# Redesigning an antibody Fv against the sulfurtransferase subunit TusB

Our target is sulfurtransferase complex subunit TusB, from Marinobacteraceae: MSCLHILNKAPGEPRFDACLSGLTHGDTLLLIENAVIAVVHNTTDWPEGVKLNVLLDDLEARGLKDAAVGKAWLSVDYPGFVTLTTESEKVVCW

Our starting Fv, numbered sequentially along each of its heavy and light chains, is: VH: QVQLVQSGAEVKKPGASVKVSCKASGYTFTYDYIHWVRQAPGQGLEWMGRIDLFSGFTKYAPRLQDRVTMTRDTSTSTVYMELSSLRSEDTAVYYCAREKVPYNSSEPSTDYWGQGTTVTVSS VL: DVVMTQSPLSLPVTLGQPASISCKSSQSLLAIFGVTYLNWFQQRPGQSPRRLIYKASDRDSGVPDRFSGSGSGTDFTLKISRVEAEDVGVYYCMQSLKIPRTFGQGTRLEIK

Structure prediction before any mutation:
Amino acid sequence: MSCLHILNKAPGEPRFDACLSGLTHGDTLLLIENAVIAVVHNTTDWPEGVKLNVLLDDLEARGLKDAAVGKAWLSVDYPGFVTLTTESEKVVCW
Amino acid sequence: QVQLVQSGAEVKKPGASVKVSCKASGYTFTYDYIHWVRQAPGQGLEWMGRIDLFSGFTKYAPRLQDRVTMTRDTSTSTVYMELSSLRSEDTAVYYCAREKVPYNSSEPSTDYWGQGTTVTVSS
Amino acid sequence: DVVMTQSPLSLPVTLGQPASISCKSSQSLLAIFGVTYLNWFQQRPGQSPRRLIYKASDRDSGVPDRFSGSGSGTDFTLKISRVEAEDVGVYYCMQSLKIPRTFGQGTRLEIK
Repeated sequence: MSCLHILNKAPGEPRFDACLSGLTHGDTLLLIENAVIAVVHNTTDWPEGVKLNVLLDDLEARGLKDAAVGKAWLSVDYPGFVTLTTESEKVVCW
Repeated sequence: QVQLVQSGAEVKKPGASVKVSCKASGYTFTYDYIHWVRQAPGQGLEWMGRIDLFSGFTKYAPRLQDRVTMTRDTSTSTVYMELSSLRSEDTAVYYCAREKVPYNSSEPSTDYWGQGTTVTVSS
Repeated sequence: DVVMTQSPLSLPVTLGQPASISCKSSQSLLAIFGVTYLNWFQQRPGQSPRRLIYKASDRDSGVPDRFSGSGSGTDFTLKISRVEAEDVGVYYCMQSLKIPRTFGQGTRLEIK
């Protein structure tokens, strides 16, 4: 069962760690809002087998677009976000 | 560049099974799905299902779900479609396809189709 | 299942003239933020299908700009502004919002 996890909590918030603990093989993660800083702060060991996505608009809003270039994260715009939800069997917001 | 190369034509008797392979190659491999679509002679296109090469998760067309199985071998980037209890109406060209729809509109979009595999079911 | 209905099913066109193909879905293909899950495919004689249009109006990479898609909700149109000899083939609309994905019956485009 594919699950889309939407995380808006930054590293150090309790729900950030809860989200990481909930990720399983084949899941998709989308970082939004303040969580996007995790793309450029390499202090998190992301589980293997998880598709890593970040909302482009929230990177741009924080001036992080250039710093995120070359990272393992796929930048996603709003239409792309909708597509992720339609492709997933379950959506969990953190 | 992404290529999808399918296994060769098959002739089967009713009641048998067929397993068609589709090898994905190229360095731009992504999180997208591999879809299977078939086309009976002189007919339109029918979607059979999809498999995620990354996770192995599948979705099948409901009217085929009892007879179709899709699998993948991550070490060879190969997907397989097996159709069991074959009937004459299963005679078709079977295509694998990789749809690339960008999740970011600034990135290019493409699709890739295998060359097709003719499966003939006759007594 | 979402039923996709194309018209016309046969479309003879004079070289250099425009062509238009209609596709209607039995259910709305519109999602939030204006995203519409309607696709157009071309199948030239003896070849595999090729996607031309996704999201109702976005052209795939390498598709000539004489192809354009429009419509929303349940009514969609594929237009070819000036038909060329290489455009001969069968054109299919397909919805990708609901499982199973479903295709229209196809429109055979021929040069008269």

Every structure and binding effect here is computed, and none is measured.

## Heavy Y31E/Y33R

Heavy Y31E/Y33R is a predicted loss for binding. Heavy Y33 rests against the target's E87, and arginine keeps that contact while adding a salt bridge. But heavy Y31 lies against the target's K51, and glutamate gives this up, forming no salt bridge and only grazing the target's L74.

The lost aromatic packing may outweigh the new charge pair, though we cannot separate the two substitutions. The starting design remains the current lead.

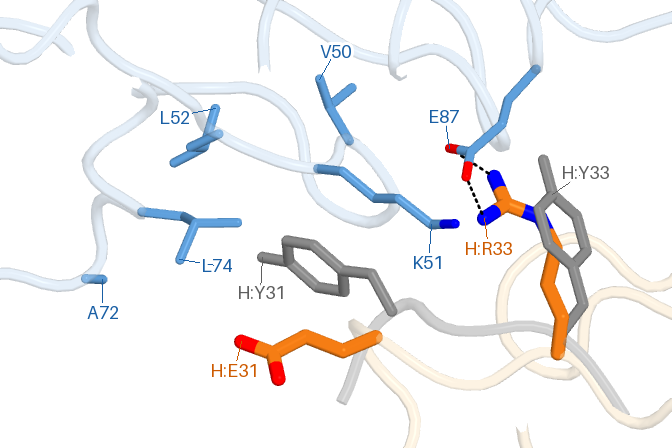
Heavy Y31E/Y33R near the target's K51, L74 and E87, with old side chains gray, new ones orange and target residues blue. These views use one predicted model apiece and draw its polar contacts as dashes; only those that persist from model to model count as bonds in the text.

## Heavy F57V

Here's what heavy F57V does to this binder: it raises predicted affinity. The phenylalanine, in CDR-H2, lies across the target's M1, S2 and G26, whereas valine only brushes G26.

So less contact gives a better result, which the contacts alone don't explain. Perhaps a bulky ring fits awkwardly beside the target's N-terminus. We carry the valine forward.

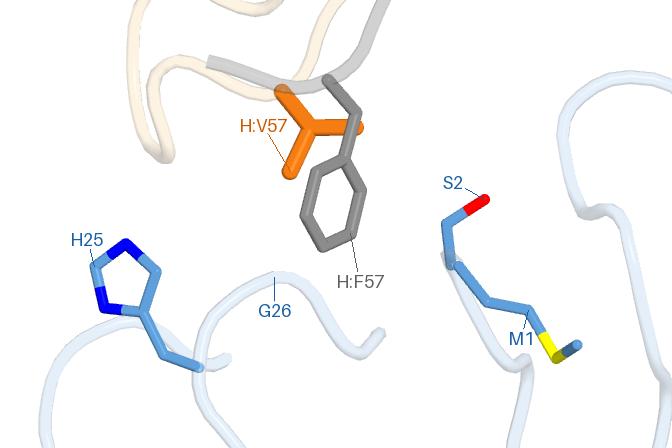
Heavy F57V beside the target's M1, S2, H25 and G26.

## Light A31S

With light A31S in place, the binder is expected to hold the target far more loosely. This CDR-L1 alanine just reaches the target's V82, and with serine the complex has no reliable modelled arrangement.

A hydroxyl may be unwelcome beside that hydrophobic side chain, or it may disturb the loop, but so faint a contact hardly explains so large a loss. We keep alanine.

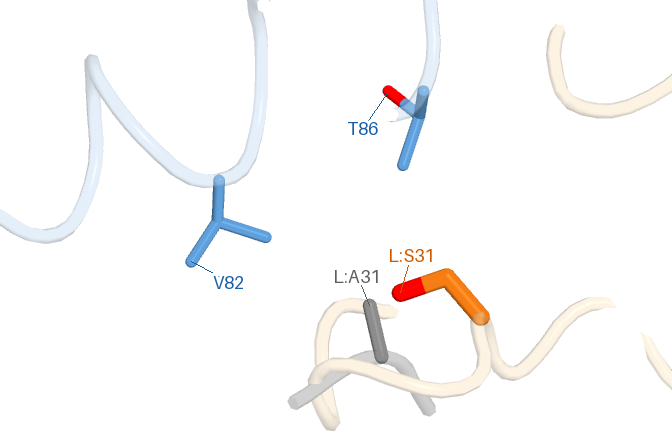
Light A31S near the target's V82 and T86.

## Heavy N104T

Heavy N104T, compared with the current lead, is predicted to reduce affinity for the target. The asparagine, in CDR-H3, skims the target's S75 and D77. Threonine settles against the target's L56 and V76, but next door, heavy Y103 stops packing against the target's E87.

One reading is that the beta-branched side chain makes its own contacts at its neighbor's expense. Asparagine stays.

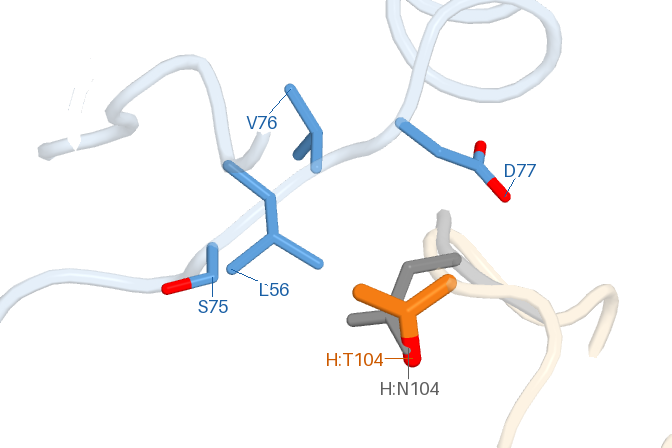
Heavy N104T among the target's L56, S75, V76 and D77.

## Heavy S105P

Heavy S105P is a large loss for computed binding. In the current lead, this CDR-H3 serine hydrogen-bonds through its backbone to the target's D77. The proline variant cannot be placed on the target with confidence.

Proline has no amide hydrogen to donate, and it also restricts the shape of a loop. Either could account for the result, and we leave it behind.

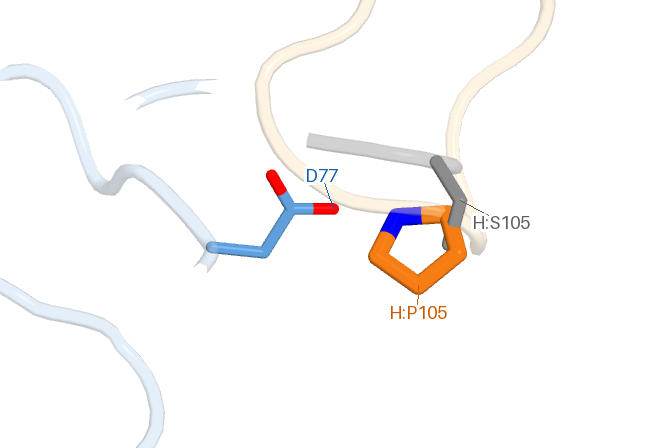
Heavy S105P next to the target's D77.

## Heavy F54V

Here's what heavy F54V does: it sharply lowers predicted affinity. The CDR-H2 ring covers the target's G49, V50 and K51, and with valine no dependable binding mode emerges.

Valine is probably too short to span that stretch. Notice that the same exchange helps at heavy position 57, only three residues away, so location matters as much as chemistry. We keep heavy F54.

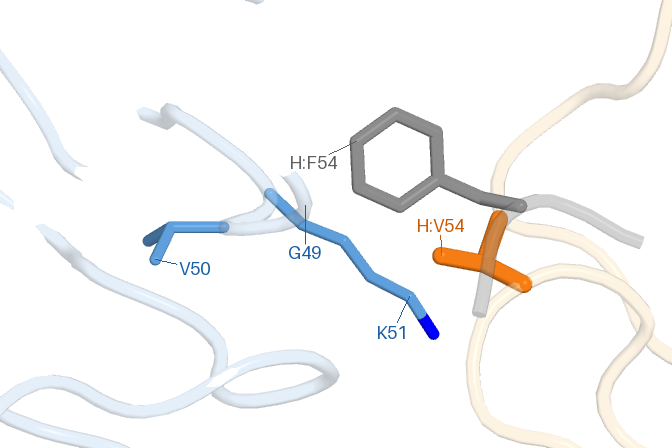
Heavy F54V against the target's G49, V50 and K51.

## Heavy Y31W/N104V

Once heavy Y31W/N104V is introduced, the binder is predicted to bind much more loosely. In the current lead, heavy Y31 of CDR-H1 touches the target's K51 and L74, and hydrogen-bonds to K51 and the backbone of L52. Heavy N104 has only glancing contact with the target's S75 and D77.

The variant's placement is too uncertain to show new contacts. Tryptophan may be too bulky, or valine may upset CDR-H3 as threonine seems to, and this step cannot tell us which. We take neither.

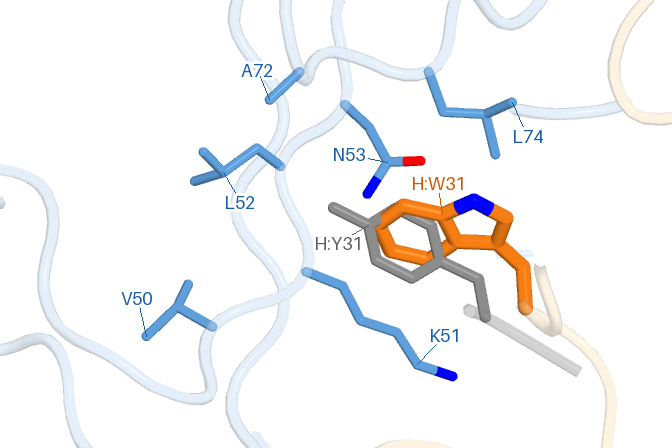
Heavy Y31W near the target's K51, L52, N53 and L74.

## Heavy D52E

Relative to the current lead, heavy D52E is predicted to reduce affinity. Both acids form a salt bridge from CDR-H2 to the target's K51, and glutamate even adds packing there. However, heavy Y31 loses its backbone hydrogen bond to the same lysine.

The extra methylene plausibly nudges a residue that several binder positions share, so length seems to matter as well as charge. Aspartate stays.

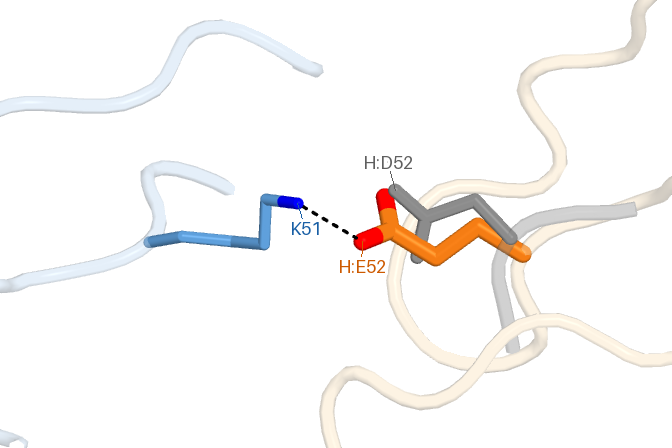
Heavy D52E beside the target's K51.

## Light V35W

Light V35W is a major loss for modelled binding. The valine, in CDR-L1, nestles against P79 and V82 on a target helix, while tryptophan leaves us without a trustworthy complex.

That patch is hydrophobic, but it may have no room for a rigid double ring. The current lead is unchanged.

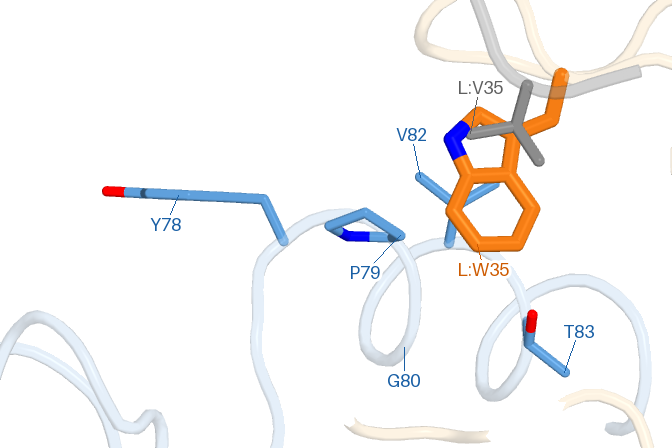
Light V35W near the target's Y78, P79, V82 and T83.

## Heavy F54R/Y103F

Here's what heavy F54R/Y103F does to this binder: it greatly lowers expected affinity. Arginine replaces the ring lying over the target's G49 to K51, and brings a positive charge near that lysine. Phenylalanine removes the hydroxyl of heavy Y103, the CDR-H3 residue that hydrogen-bonds to the target's E87.

Both changes could hurt, and with no convincing structure for the pair we cannot divide the blame. Both are dropped.

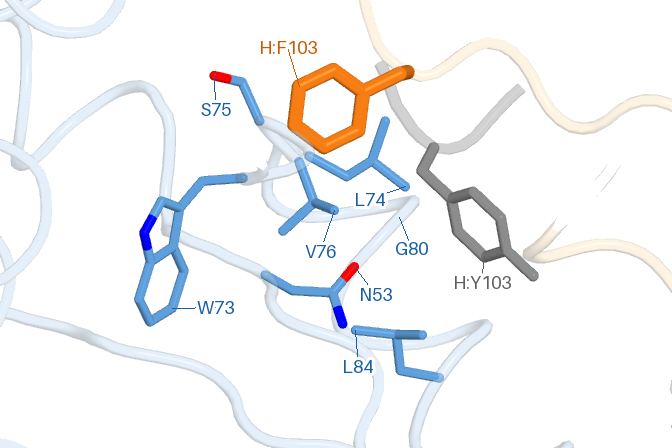
Heavy Y103F, laid onto the earlier design's pose, near the target's L74, V76, G80 and L84.

## Light I32L/V35M

With light I32L/V35M in place, the binder is predicted to grip the target more tightly. The partners stay the same: light residue 32 meets the target's V82, and light residue 35 meets its P79 and V82.

Both substitutions trade a beta-branched side chain for a more flexible hydrophobic one, which may mold better to the helix. We cannot credit either alone, and both enter the current lead.

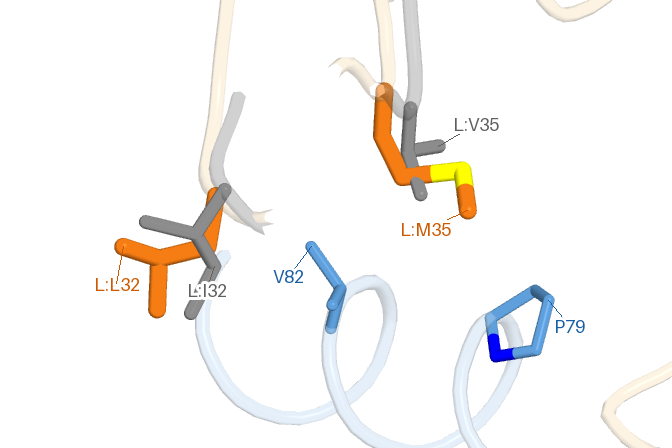
Light I32L/V35M against the target's P79 and V82.

## Heavy Y103F/light M35I

Heavy Y103F/light M35I, compared with the current lead, is predicted to reduce affinity severely. Phenylalanine keeps most of the tyrosine's packing and its backbone hydrogen bond to the target's D77, but loses both the hydrogen bond and the packing with E87. Isoleucine still reaches the target's P79, but no longer V82.

Nearby, heavy S105 loses a hydrogen bond to the target's D77, while heavy N104 gains contacts with its S75 and D77. Each substitution gives up a hold on the helix, so either may be responsible. We keep neither.

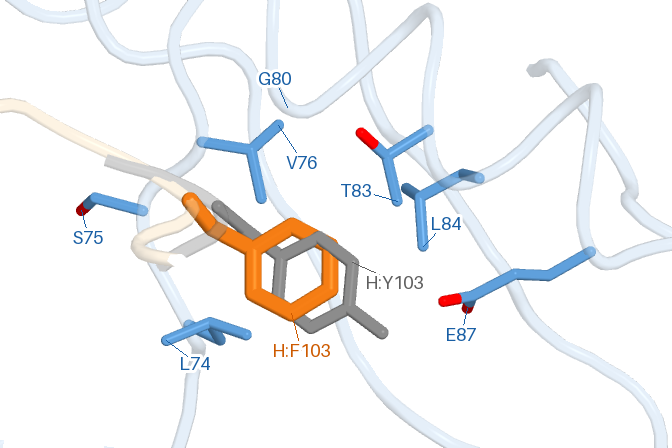
Heavy Y103F among the target's L74, V76, T83, L84 and E87.

## Heavy K100N

Heavy K100N is about binding-neutral in the prediction. Neither lysine nor asparagine makes lasting contact with the target, which probably explains why the charge matters so little, even within CDR-H3. The current lead keeps its lysine.

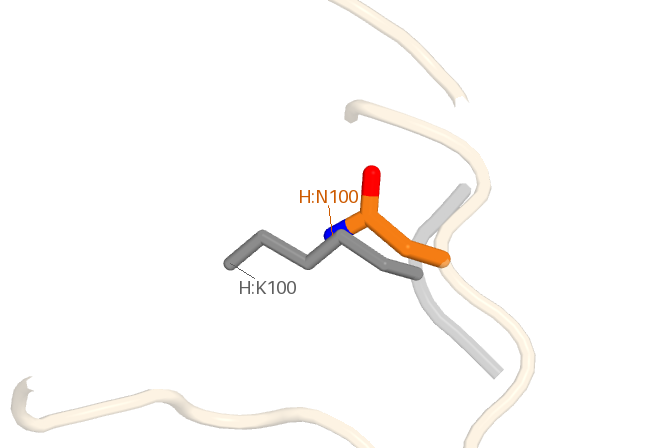
Heavy K100N, with no target residue close enough to be drawn.

## Light K55F

Here's what light K55F does: it raises computed affinity. The CDR-L2 lysine grazes the target's P79, and phenylalanine grazes both P79 and T83. More happens elsewhere: heavy Y31 now meets the target's L52, heavy V101 meets its T83, and heavy N104 hydrogen-bonds to the backbone of its S75.

A nonpolar ring at this edge may let the whole Fv settle more closely. We carry it forward.

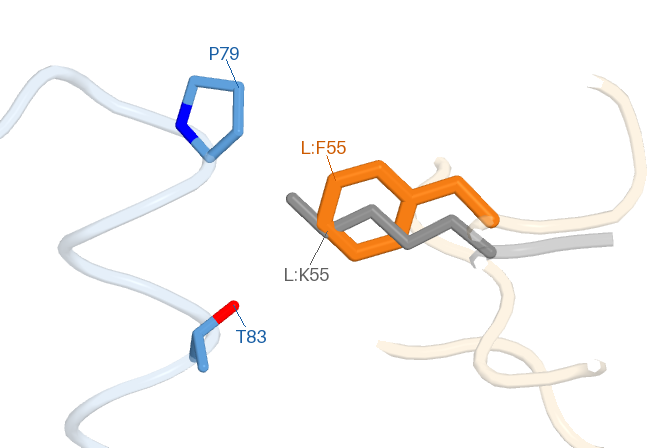
Light K55F near the target's P79 and T83.

## Light M35H

Once light M35H is introduced, the binder is expected to bind far more loosely. Methionine lies along the target's P79 and V82, whereas histidine yields no well-defined complex.

Histidine is more polar and, like tryptophan, carries a rigid ring. Together those results suggest that this spot prefers an aliphatic side chain. Methionine stays.

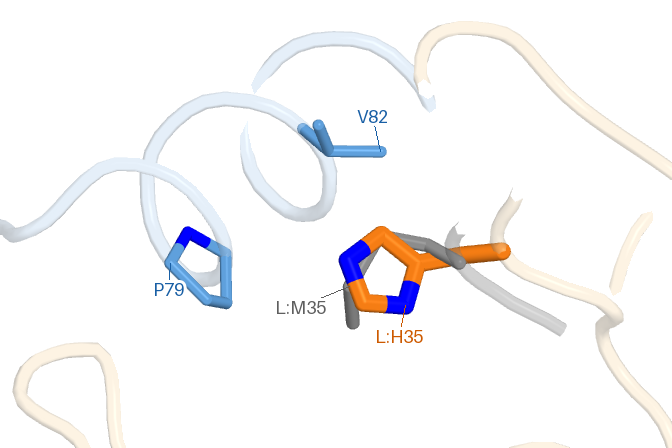
Light M35H beside the target's P79 and V82.

## Light P100L

Light P100L, compared with the current lead, is predicted to enhance affinity for the target. Neither residue has a stable target contact, but the rest of CDR-L3 changes its hold: light I99 gains the target's E87 and E89, while light L97 lets go of its T86. Heavy Y33 also gains a hydrogen bond to the target's K51.

The effect looks indirect, perhaps because removing proline lets the loop rearrange. Leucine joins the current lead.

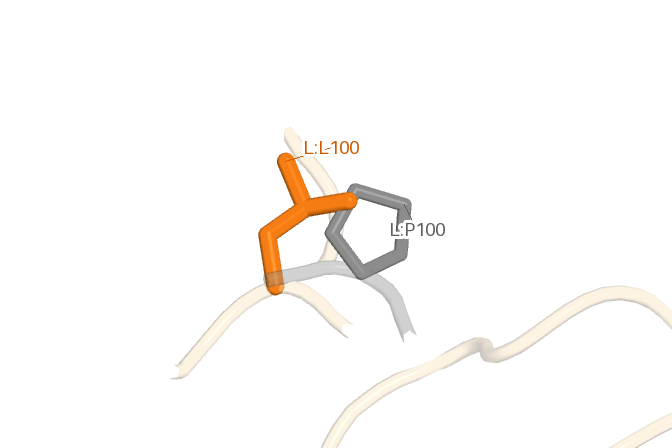
Light P100L, with no target residue near enough to be shown.

## The design with heavy F57V and light I32L/V35M/K55F/P100L

This combination is our best overall. It is predicted to bind far better than the starting Fv, and its interface is modelled with confidence.

Its sequence is: VH: QVQLVQSGAEVKKPGASVKVSCKASGYTFTYDYIHWVRQAPGQGLEWMGRIDLFSGVTKYAPRLQDRVTMTRDTSTSTVYMELSSLRSEDTAVYYCAREKVPYNSSEPSTDYWGQGTTVTVSS VL: DVVMTQSPLSLPVTLGQPASISCKSSQSLLALFGMTYLNWFQQRPGQSPRRLIYFASDRDSGVPDRFSGSGSGTDFTLKISRVEAEDVGVYYCMQSLKILRTFGQGTRLEIK

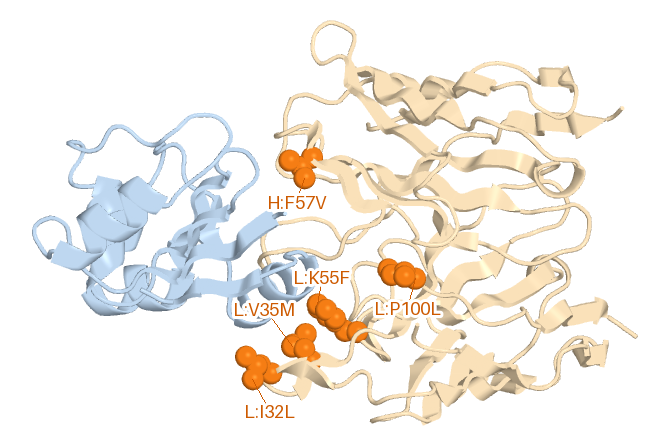
The whole final complex, with the target pale blue, the binder pale orange and the side chains that differ from the start as orange spheres.

So what does TusB want from a binder? Along its helix, at Y78, P79 and V82, the predictions favor hydrophobic cover from light L32, F33, M35 and F55, with light Y37 hydrogen-bonding to the target's T83. They favor keeping tyrosine at heavy 103, where it spans the target's strand and helix and hydrogen-bonds to D77 and E87, although phenylalanine is never tested there alone.

Around the target's K51, they favor the aromatic rings of heavy Y31, Y33 and F54, and the short acid of heavy D52. At the target's acidic E87 and E89, the best design offers a backbone-directed hydrogen bond from heavy R50, a salt bridge from heavy K59 and packing from light I99. Valine is preferred to phenylalanine at heavy 57, and leucine to proline at light 100, despite little or no direct contact.

The predictions argue against rings at light 35, serine at light 31, proline at heavy 105, beta-branching at heavy 104, a longer acid at heavy 52 and a small side chain at heavy 54. Overall, they favor preserving the central aromatic and polar contacts while refining the hydrophobic residues around them.